Biochemist: The target is an HPt domain-containing protein from Sphingobacteriaceae.

Target sequence: MYTNFSQQNMKTKIFDVNLAYLNDIAGGSTEFIIDMIDIFIEQTPIYFTQLGEAIQQKDWKATADSAHKIKPTLAFVGADELKDMMSVIESNARKLVDLDTIEKDFLEINETCVLIYEGLAKAKQELLTKI

Starting nanobody, numbered sequentially along the chain: EVQLVESGGGLVQPGGSLRLSCAASGFTFSRYIMYWVRQAPGKGLEWVSEIEPDGSSTKYADSVEGRFTISRDNAKNTLYLQMNSLRPEDTAVYYCAKIDLENAGPGGDGLSRGQGTLVTVSS

Predicted structure:
């Protein structure tokens, strides 16, 4: 469930997706950036599904392991605030503390990622006009 | 563990040819887009070419199109780059690569790649 405040703030940050990292590793190749965007959009929902299933089953080791795997993925698109939130999920799951906050935080990150996918798709369309 | 091992680099005169090979292991090679990327001395990483998992489509940087040909042999888990009409500006370390989201973030380049093979094009 979206909250109006959280969705509006993250939508602004996410629709201005920071491609600086992708540009650095792609060396100015528009095709390479497009491929990286495609892979992110394809694989990241799978990672989030795995994390959601672990949380639903209250499997906190799997939760921590899944959250750990997602962190570099969020860094890939410059989503540092979401990466930091995911780090909290990982830490709490490994230490077995504040477990009642994990599902709420996961849902917020997951909803915000939908906005990231939209922002990346828009960035991809702009890049496609250059090739 | 993903392993990519490039070979076939060397010294060649302008106008010459080289064929690079990349042996892949530790992942299902036939399911991944594969790339050649290169790094000239003192420069950043440059995308050179890519090939679809089944080999059905290839793409090239403008600077090498018409001169370089990427190919793959999925039965041998091997990626190739045929380089013709080589120029001094093609001098670089060439890397075989796949995109790997787990290698993203500070200090990472978002790739799994090998140690590279040096191609020097000089008189």

Structural biologist: The structures and rankings here all come from prediction, not from measurement.

Biochemist: What does A104P, in the binder's CDR3, do?

Structural biologist: It ranks lower than the start, which remains the working design. Ala104 rests against the target's Phe76, and the mutant cannot be placed reliably. Proline may restrict the loop in an awkward spot.

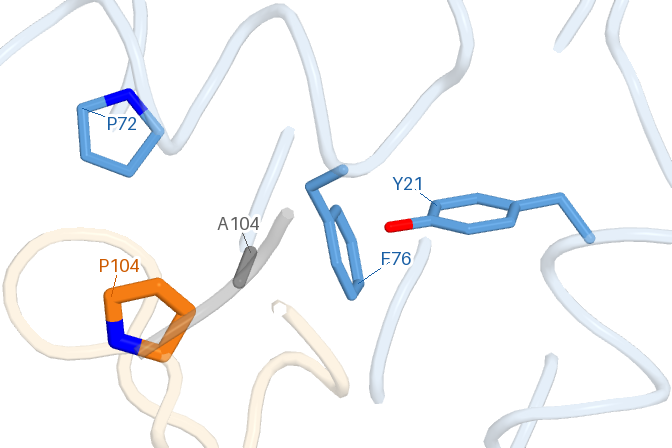
A104P with target Tyr21, Pro72 and Phe76, showing the old side chain in gray, the new one in orange and target residues in blue. The close-ups each come from a single predicted structure, whose polar contacts are dashed; the description keeps to bonds found in a majority of the models.

Biochemist: And E50Y/G105I/G110K, across CDR2 and CDR3?

Structural biologist: This mutant ranks lower. Originally, Glu50 sits near the like-charged target Asp35, the Gly105 backbone hydrogen-bonds to target Tyr21, and Gly110 grazes target Tyr21 and Phe76. With the new pose uncertain and the edits made together, none can be singled out.

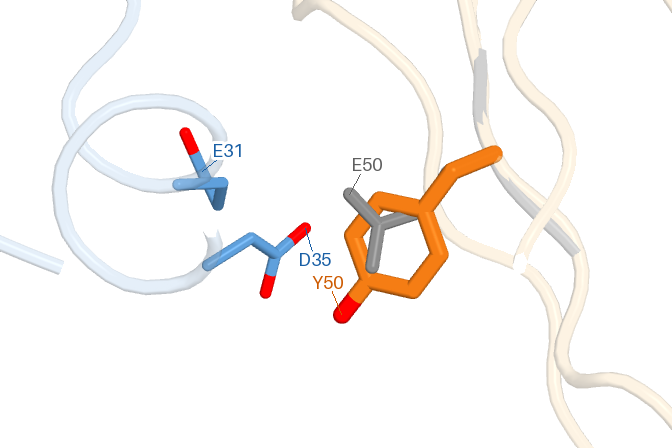
E50Y with target Glu31 and Asp35, the mutant overlaid on the earlier design's pose.

Biochemist: How about I33L in CDR1?

Structural biologist: It ranks about the same and is not kept. Ile33 has no consistent contact, and leucine only brushes the target's Asp35.

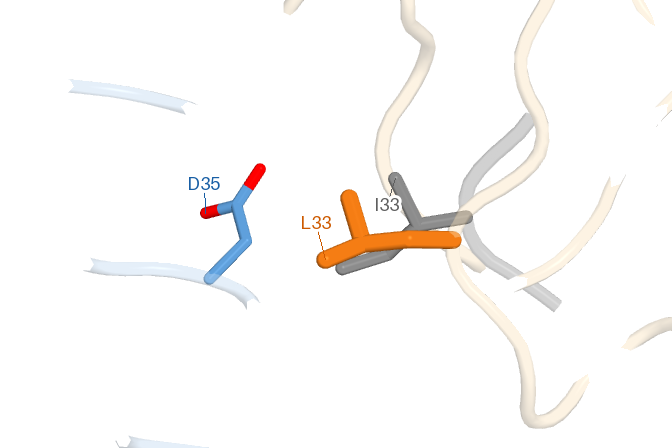
I33L beside target Asp35.

Biochemist: What happens with N103M in CDR3?

Structural biologist: The ranking hardly moves, so Asn103 stays. Either side chain just skims target Tyr21, probably leaving methionine little to bury.

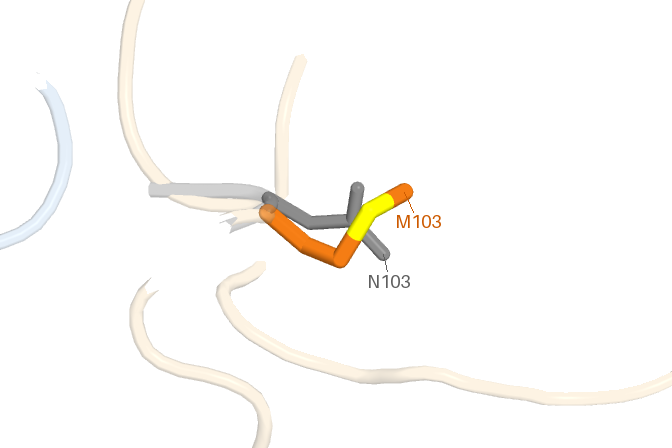
N103M, with no target residue near enough to draw.

Biochemist: And L111V, further along that loop?

Structural biologist: It comes out roughly level, and the working design is unchanged. Leu111 leans on target Phe32. Valine is also hydrophobic, but its placement is too uncertain to say whether that contact survives.

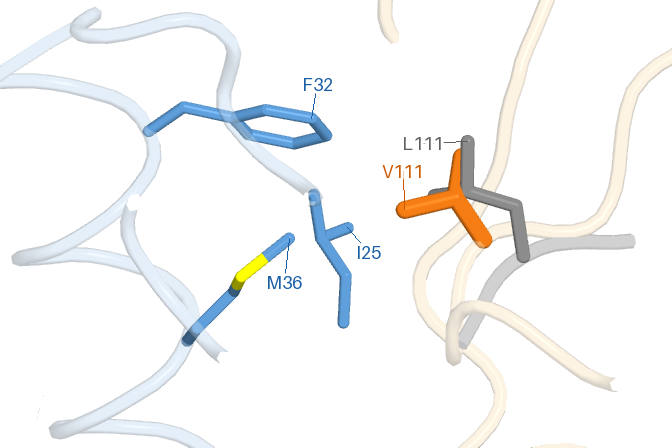
L111V with target Ile25, Phe32 and Met36.

Biochemist: What about L111P?

Structural biologist: That one ranks lower. No dependable pose shows what replaces leucine's contact with target Phe32. Since valine is tolerated, proline's backbone constraint is a likelier cause than its smaller size.

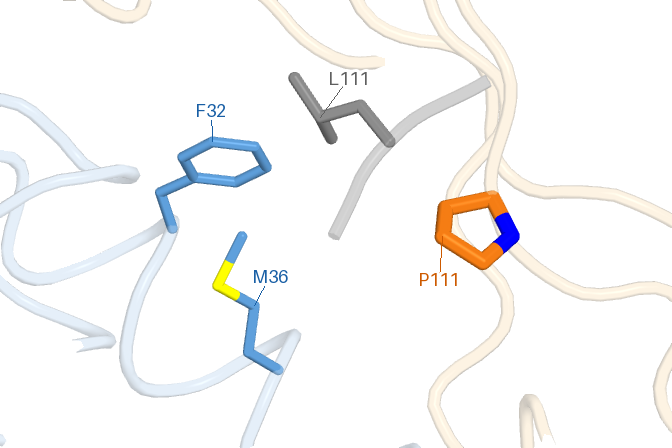
L111P with target Phe32 and Met36, the mutant superimposed on the earlier pose.

Biochemist: How does Y35R in CDR1 fare?

Structural biologist: It ranks below the working design. The binder's Tyr35 lies against target Phe32 and Asp35 and hydrogen-bonds to the latter. Arginine could in principle pair with that aspartate, but no reliable pose supports this, and losing the ring may be costly.

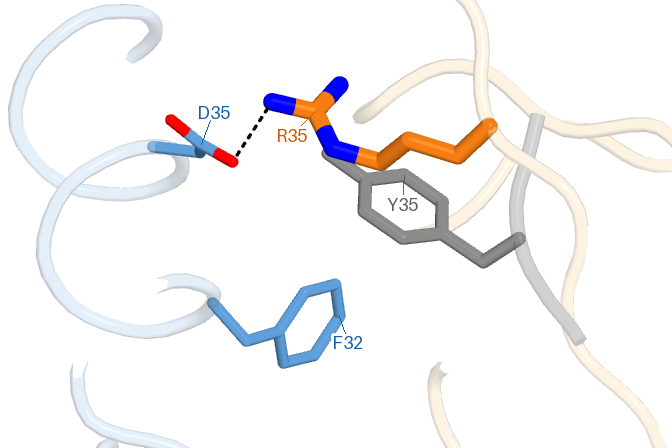
Y35R with target Phe32 and Asp35.

Biochemist: What does I99Y do in CDR3?

Structural biologist: The mutant ranks lower. Ile99 nestles among target Phe32, Asp35, Met36 and Ile39, a mostly hydrophobic helical surface. Tyrosine may be too bulky there, though its position is unresolved.

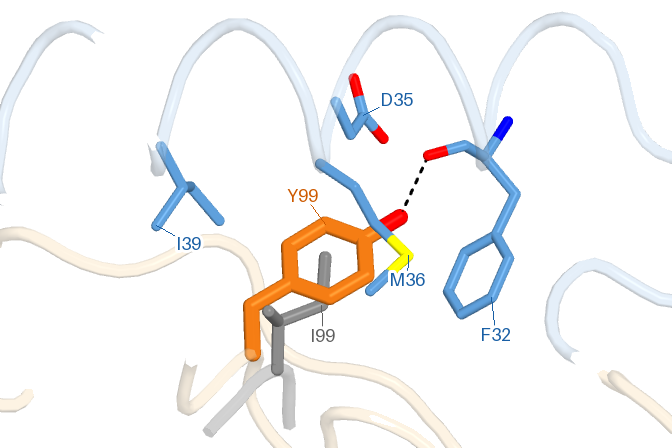
I99Y with target Phe32, Asp35, Met36 and Ile39.

Biochemist: And G110T, in the same loop?

Structural biologist: It also ranks lower, so the start is still the working design. Gly110 only lightly meets target Tyr21 and Phe76, and the mutant has no trustworthy pose. The loop may need glycine's compactness or flexibility.

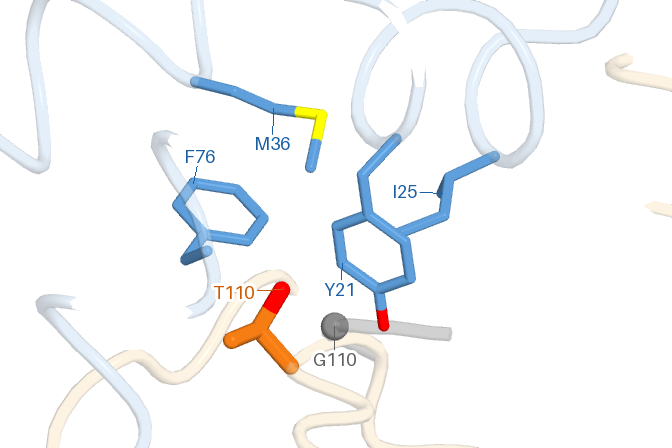
G110T with target Tyr21, Ile25, Met36 and Phe76.

Biochemist: What about D109P, next door?

Structural biologist: It ranks far higher and becomes the working design. Asp109 merely grazes target Tyr21 and Ile25, whereas Pro109 settles against target Tyr21, Pro72 and Ala75 and hydrogen-bonds to Tyr21 through its backbone. A rigid, nonpolar ring plausibly suits this uncharged patch better than a carboxylate.

The wider interface shifts too. The binder's Leu101 gains backbone hydrogen bonding with target Thr73, and framework Leu45 reaches target Ile25. Meanwhile the binder loses the packing of Tyr35 on target Asp35 and of Ala104 on target Phe76, along with Gly108's backbone hydrogen bond to target Tyr21.

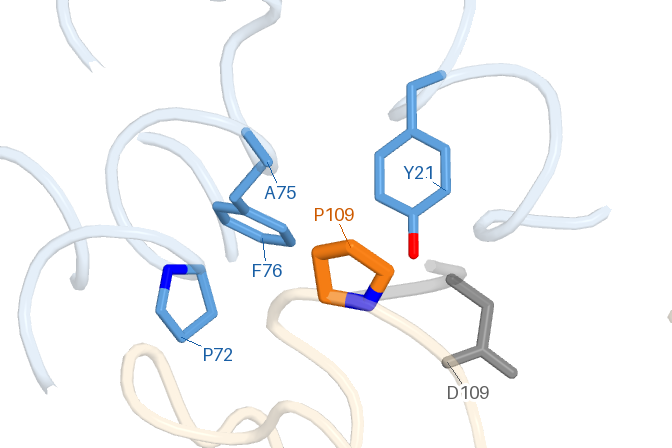
D109P with target Tyr21, Pro72, Ala75 and Phe76, the old binder overlaid on the new pose.

Biochemist: With Pro109 in place, how does L111Q do?

Structural biologist: It ranks far lower and is dropped. Leu111 now rests on target Ile25, and the mutant cannot be positioned with confidence. In this setting, a polar amide may be a poor substitute for that hydrophobic contact.

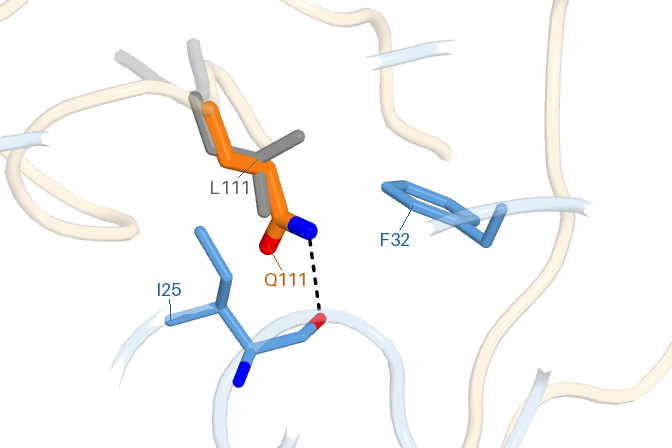
L111Q with target Ile25 and Phe32.

Biochemist: And I33L/E52K/L111Q, with an edit in each CDR?

Structural biologist: Together they rank higher, and all three enter the working design. Leu33 presses against target Asp35, which isoleucine only brushed. Gln111 keeps leucine's contact with target Ile25 and adds a hydrogen bond to target Tyr21. Binder position 52 has no steady contact before or after.

Elsewhere, binder Lys59 gains a salt bridge to target Asp35, Trp47 meets target Ala26, and Glu50 meets target Phe32. Target Asp35 loses its hydrogen bond from binder Tyr35 and its contact with Ile99, while binder Leu45 leaves target Ile25.

Since L111Q alone ranks far lower, its effect evidently depends on its companions. E52K might make the binder more compatible with the acidic target Glu31 and Asp35, but no mutant isolates it, and I33L appears alone only in the starting background.

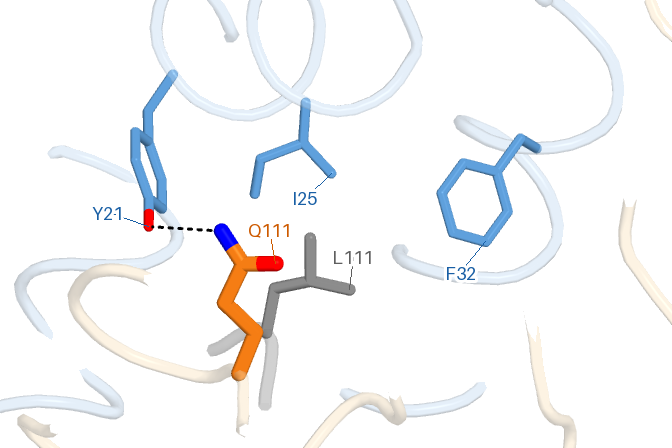
L111Q in the combined mutant, with target Tyr21, Ile25 and Phe32.

Biochemist: What does Q111A do from there?

Structural biologist: It ranks far lower, so Gln111 stays. The pose becomes uncertain, but alanine cannot offer glutamine's side-chain hydrogen bonding to target Tyr21 and has less reach toward target Ile25. Either loss could matter.

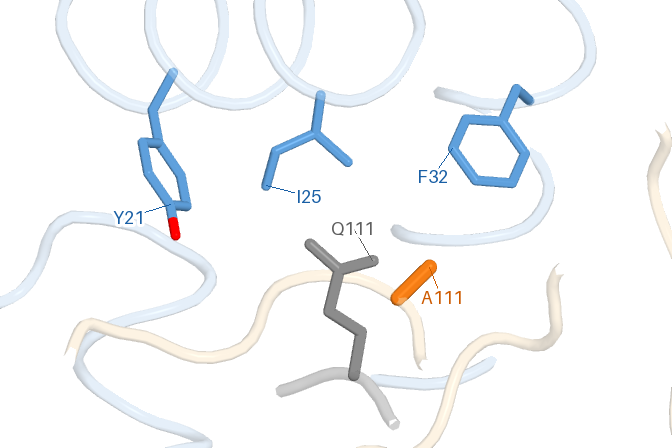
Q111A with target Tyr21, Ile25 and Phe32.

Biochemist: How about N103Y in CDR3?

Structural biologist: The rank is essentially unchanged, and the edit is left out. Asparagine and tyrosine both make only glancing contact with target Pro72. As with methionine, this suggests a peripheral position.

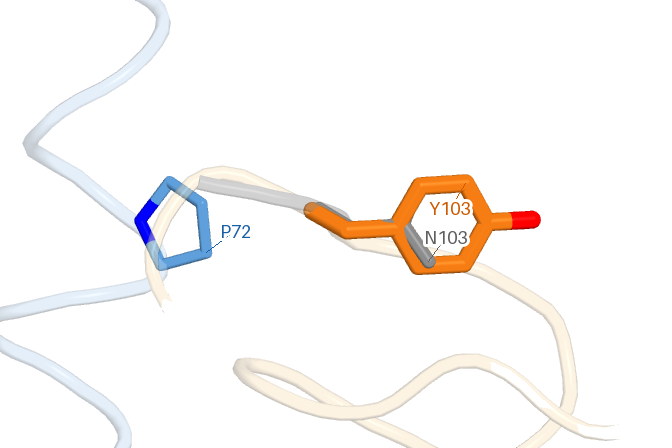
N103Y beside target Pro72.

Biochemist: And Y35L, back in CDR1?

Structural biologist: That mutant ranks far lower. By now Tyr35 lacks its hydrogen bond but still lies against target Phe32, and leucine yields no reliable pose. Taken with the arginine result, this suggests that the aromatic ring matters.

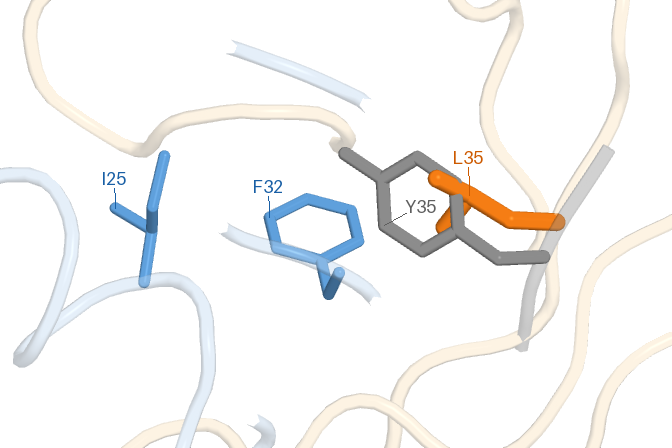
Y35L with target Ile25 and Phe32.

Biochemist: What happens with Y32D, in the same loop?

Structural biologist: It ranks higher and joins the working design. Neither Tyr32 nor Asp32 of the binder touches the target consistently, so the contacts do not explain the gain.

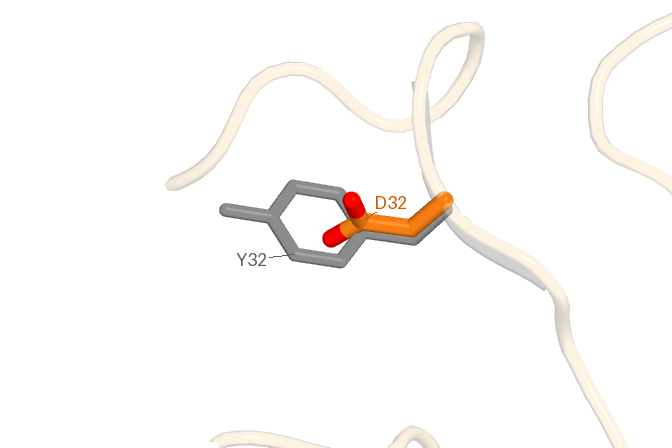
Y32D, with no target residue close enough to show.

Biochemist: How does L101D in CDR3 fare?

Structural biologist: It ranks far lower and is not kept. Leu101 sits among target Ile39, Phe40, Gln43, Tyr47, Thr73 and Phe76, with its backbone hydrogen-bonded to Thr73. The mutant's placement is unreliable, but burying a charge in this largely hydrophobic pocket would be expected to weaken binding.

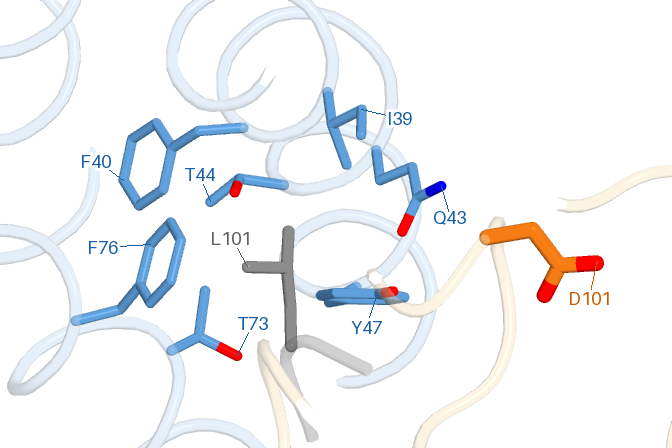
L101D with target Ile39, Phe40, Gln43, Thr44, Tyr47, Thr73 and Phe76, the mutant overlaid on the earlier pose.

Biochemist: Which design ranks highest overall?

Structural biologist: The one carrying Y32D/I33L/E52K/D109P/L111Q. It ranks far higher than the start, and its interface is predicted with confidence.

Its sequence: EVQLVESGGGLVQPGGSLRLSCAASGFTFSRDLMYWVRQAPGKGLEWVSEIKPDGSSTKYADSVEGRFTISRDNAKNTLYLQMNSLRPEDTAVYYCAKIDLENAGPGGPGQSRGQGTLVTVSS

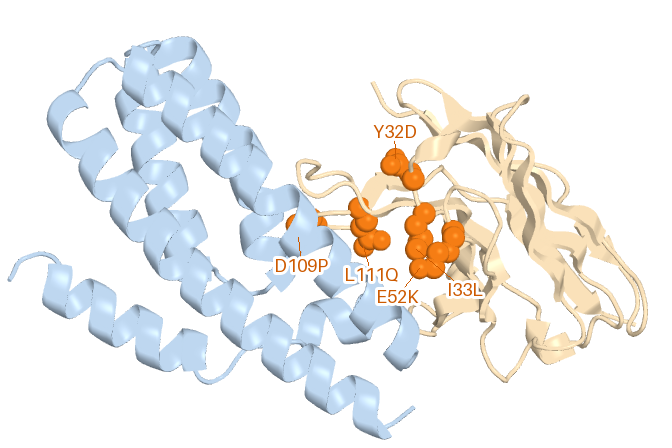
The whole final complex, with the target pale blue, the binder pale orange and side chains that differ from the start as orange spheres.

Biochemist: So what does this target want from a binder?

Structural biologist: The predictions favor nonpolar contact with its helices, largely through CDR3. Leu101 fills the pocket around target Phe40, Tyr47 and Phe76, while Ile99 covers target Met36, Ile39 and Phe76. Proline at 109, against target Tyr21, Pro72 and Ala75, gives the clearest gain from a single edit.

Outside CDR3, they favor aromatic Tyr35 against target Phe32, which framework Trp47 also touches. Polar links complete the modelled interface, with Lys59 pairing with target Asp35 and Gln111 bonding to target Tyr21. That glutamine is favored over leucine only in the company of Leu33 and Lys52. Binder Asp32 is favored without a clear structural reason, and position 103 tolerates both replacements tried.

The predictions argue against aspartate at binder position 101, tyrosine at 99, arginine or leucine at 35, and alanine in place of Gln111. In the starting design they also disfavor threonine at 110 and proline at 104 or 111, so the benefit of proline depends on where in the loop it sits.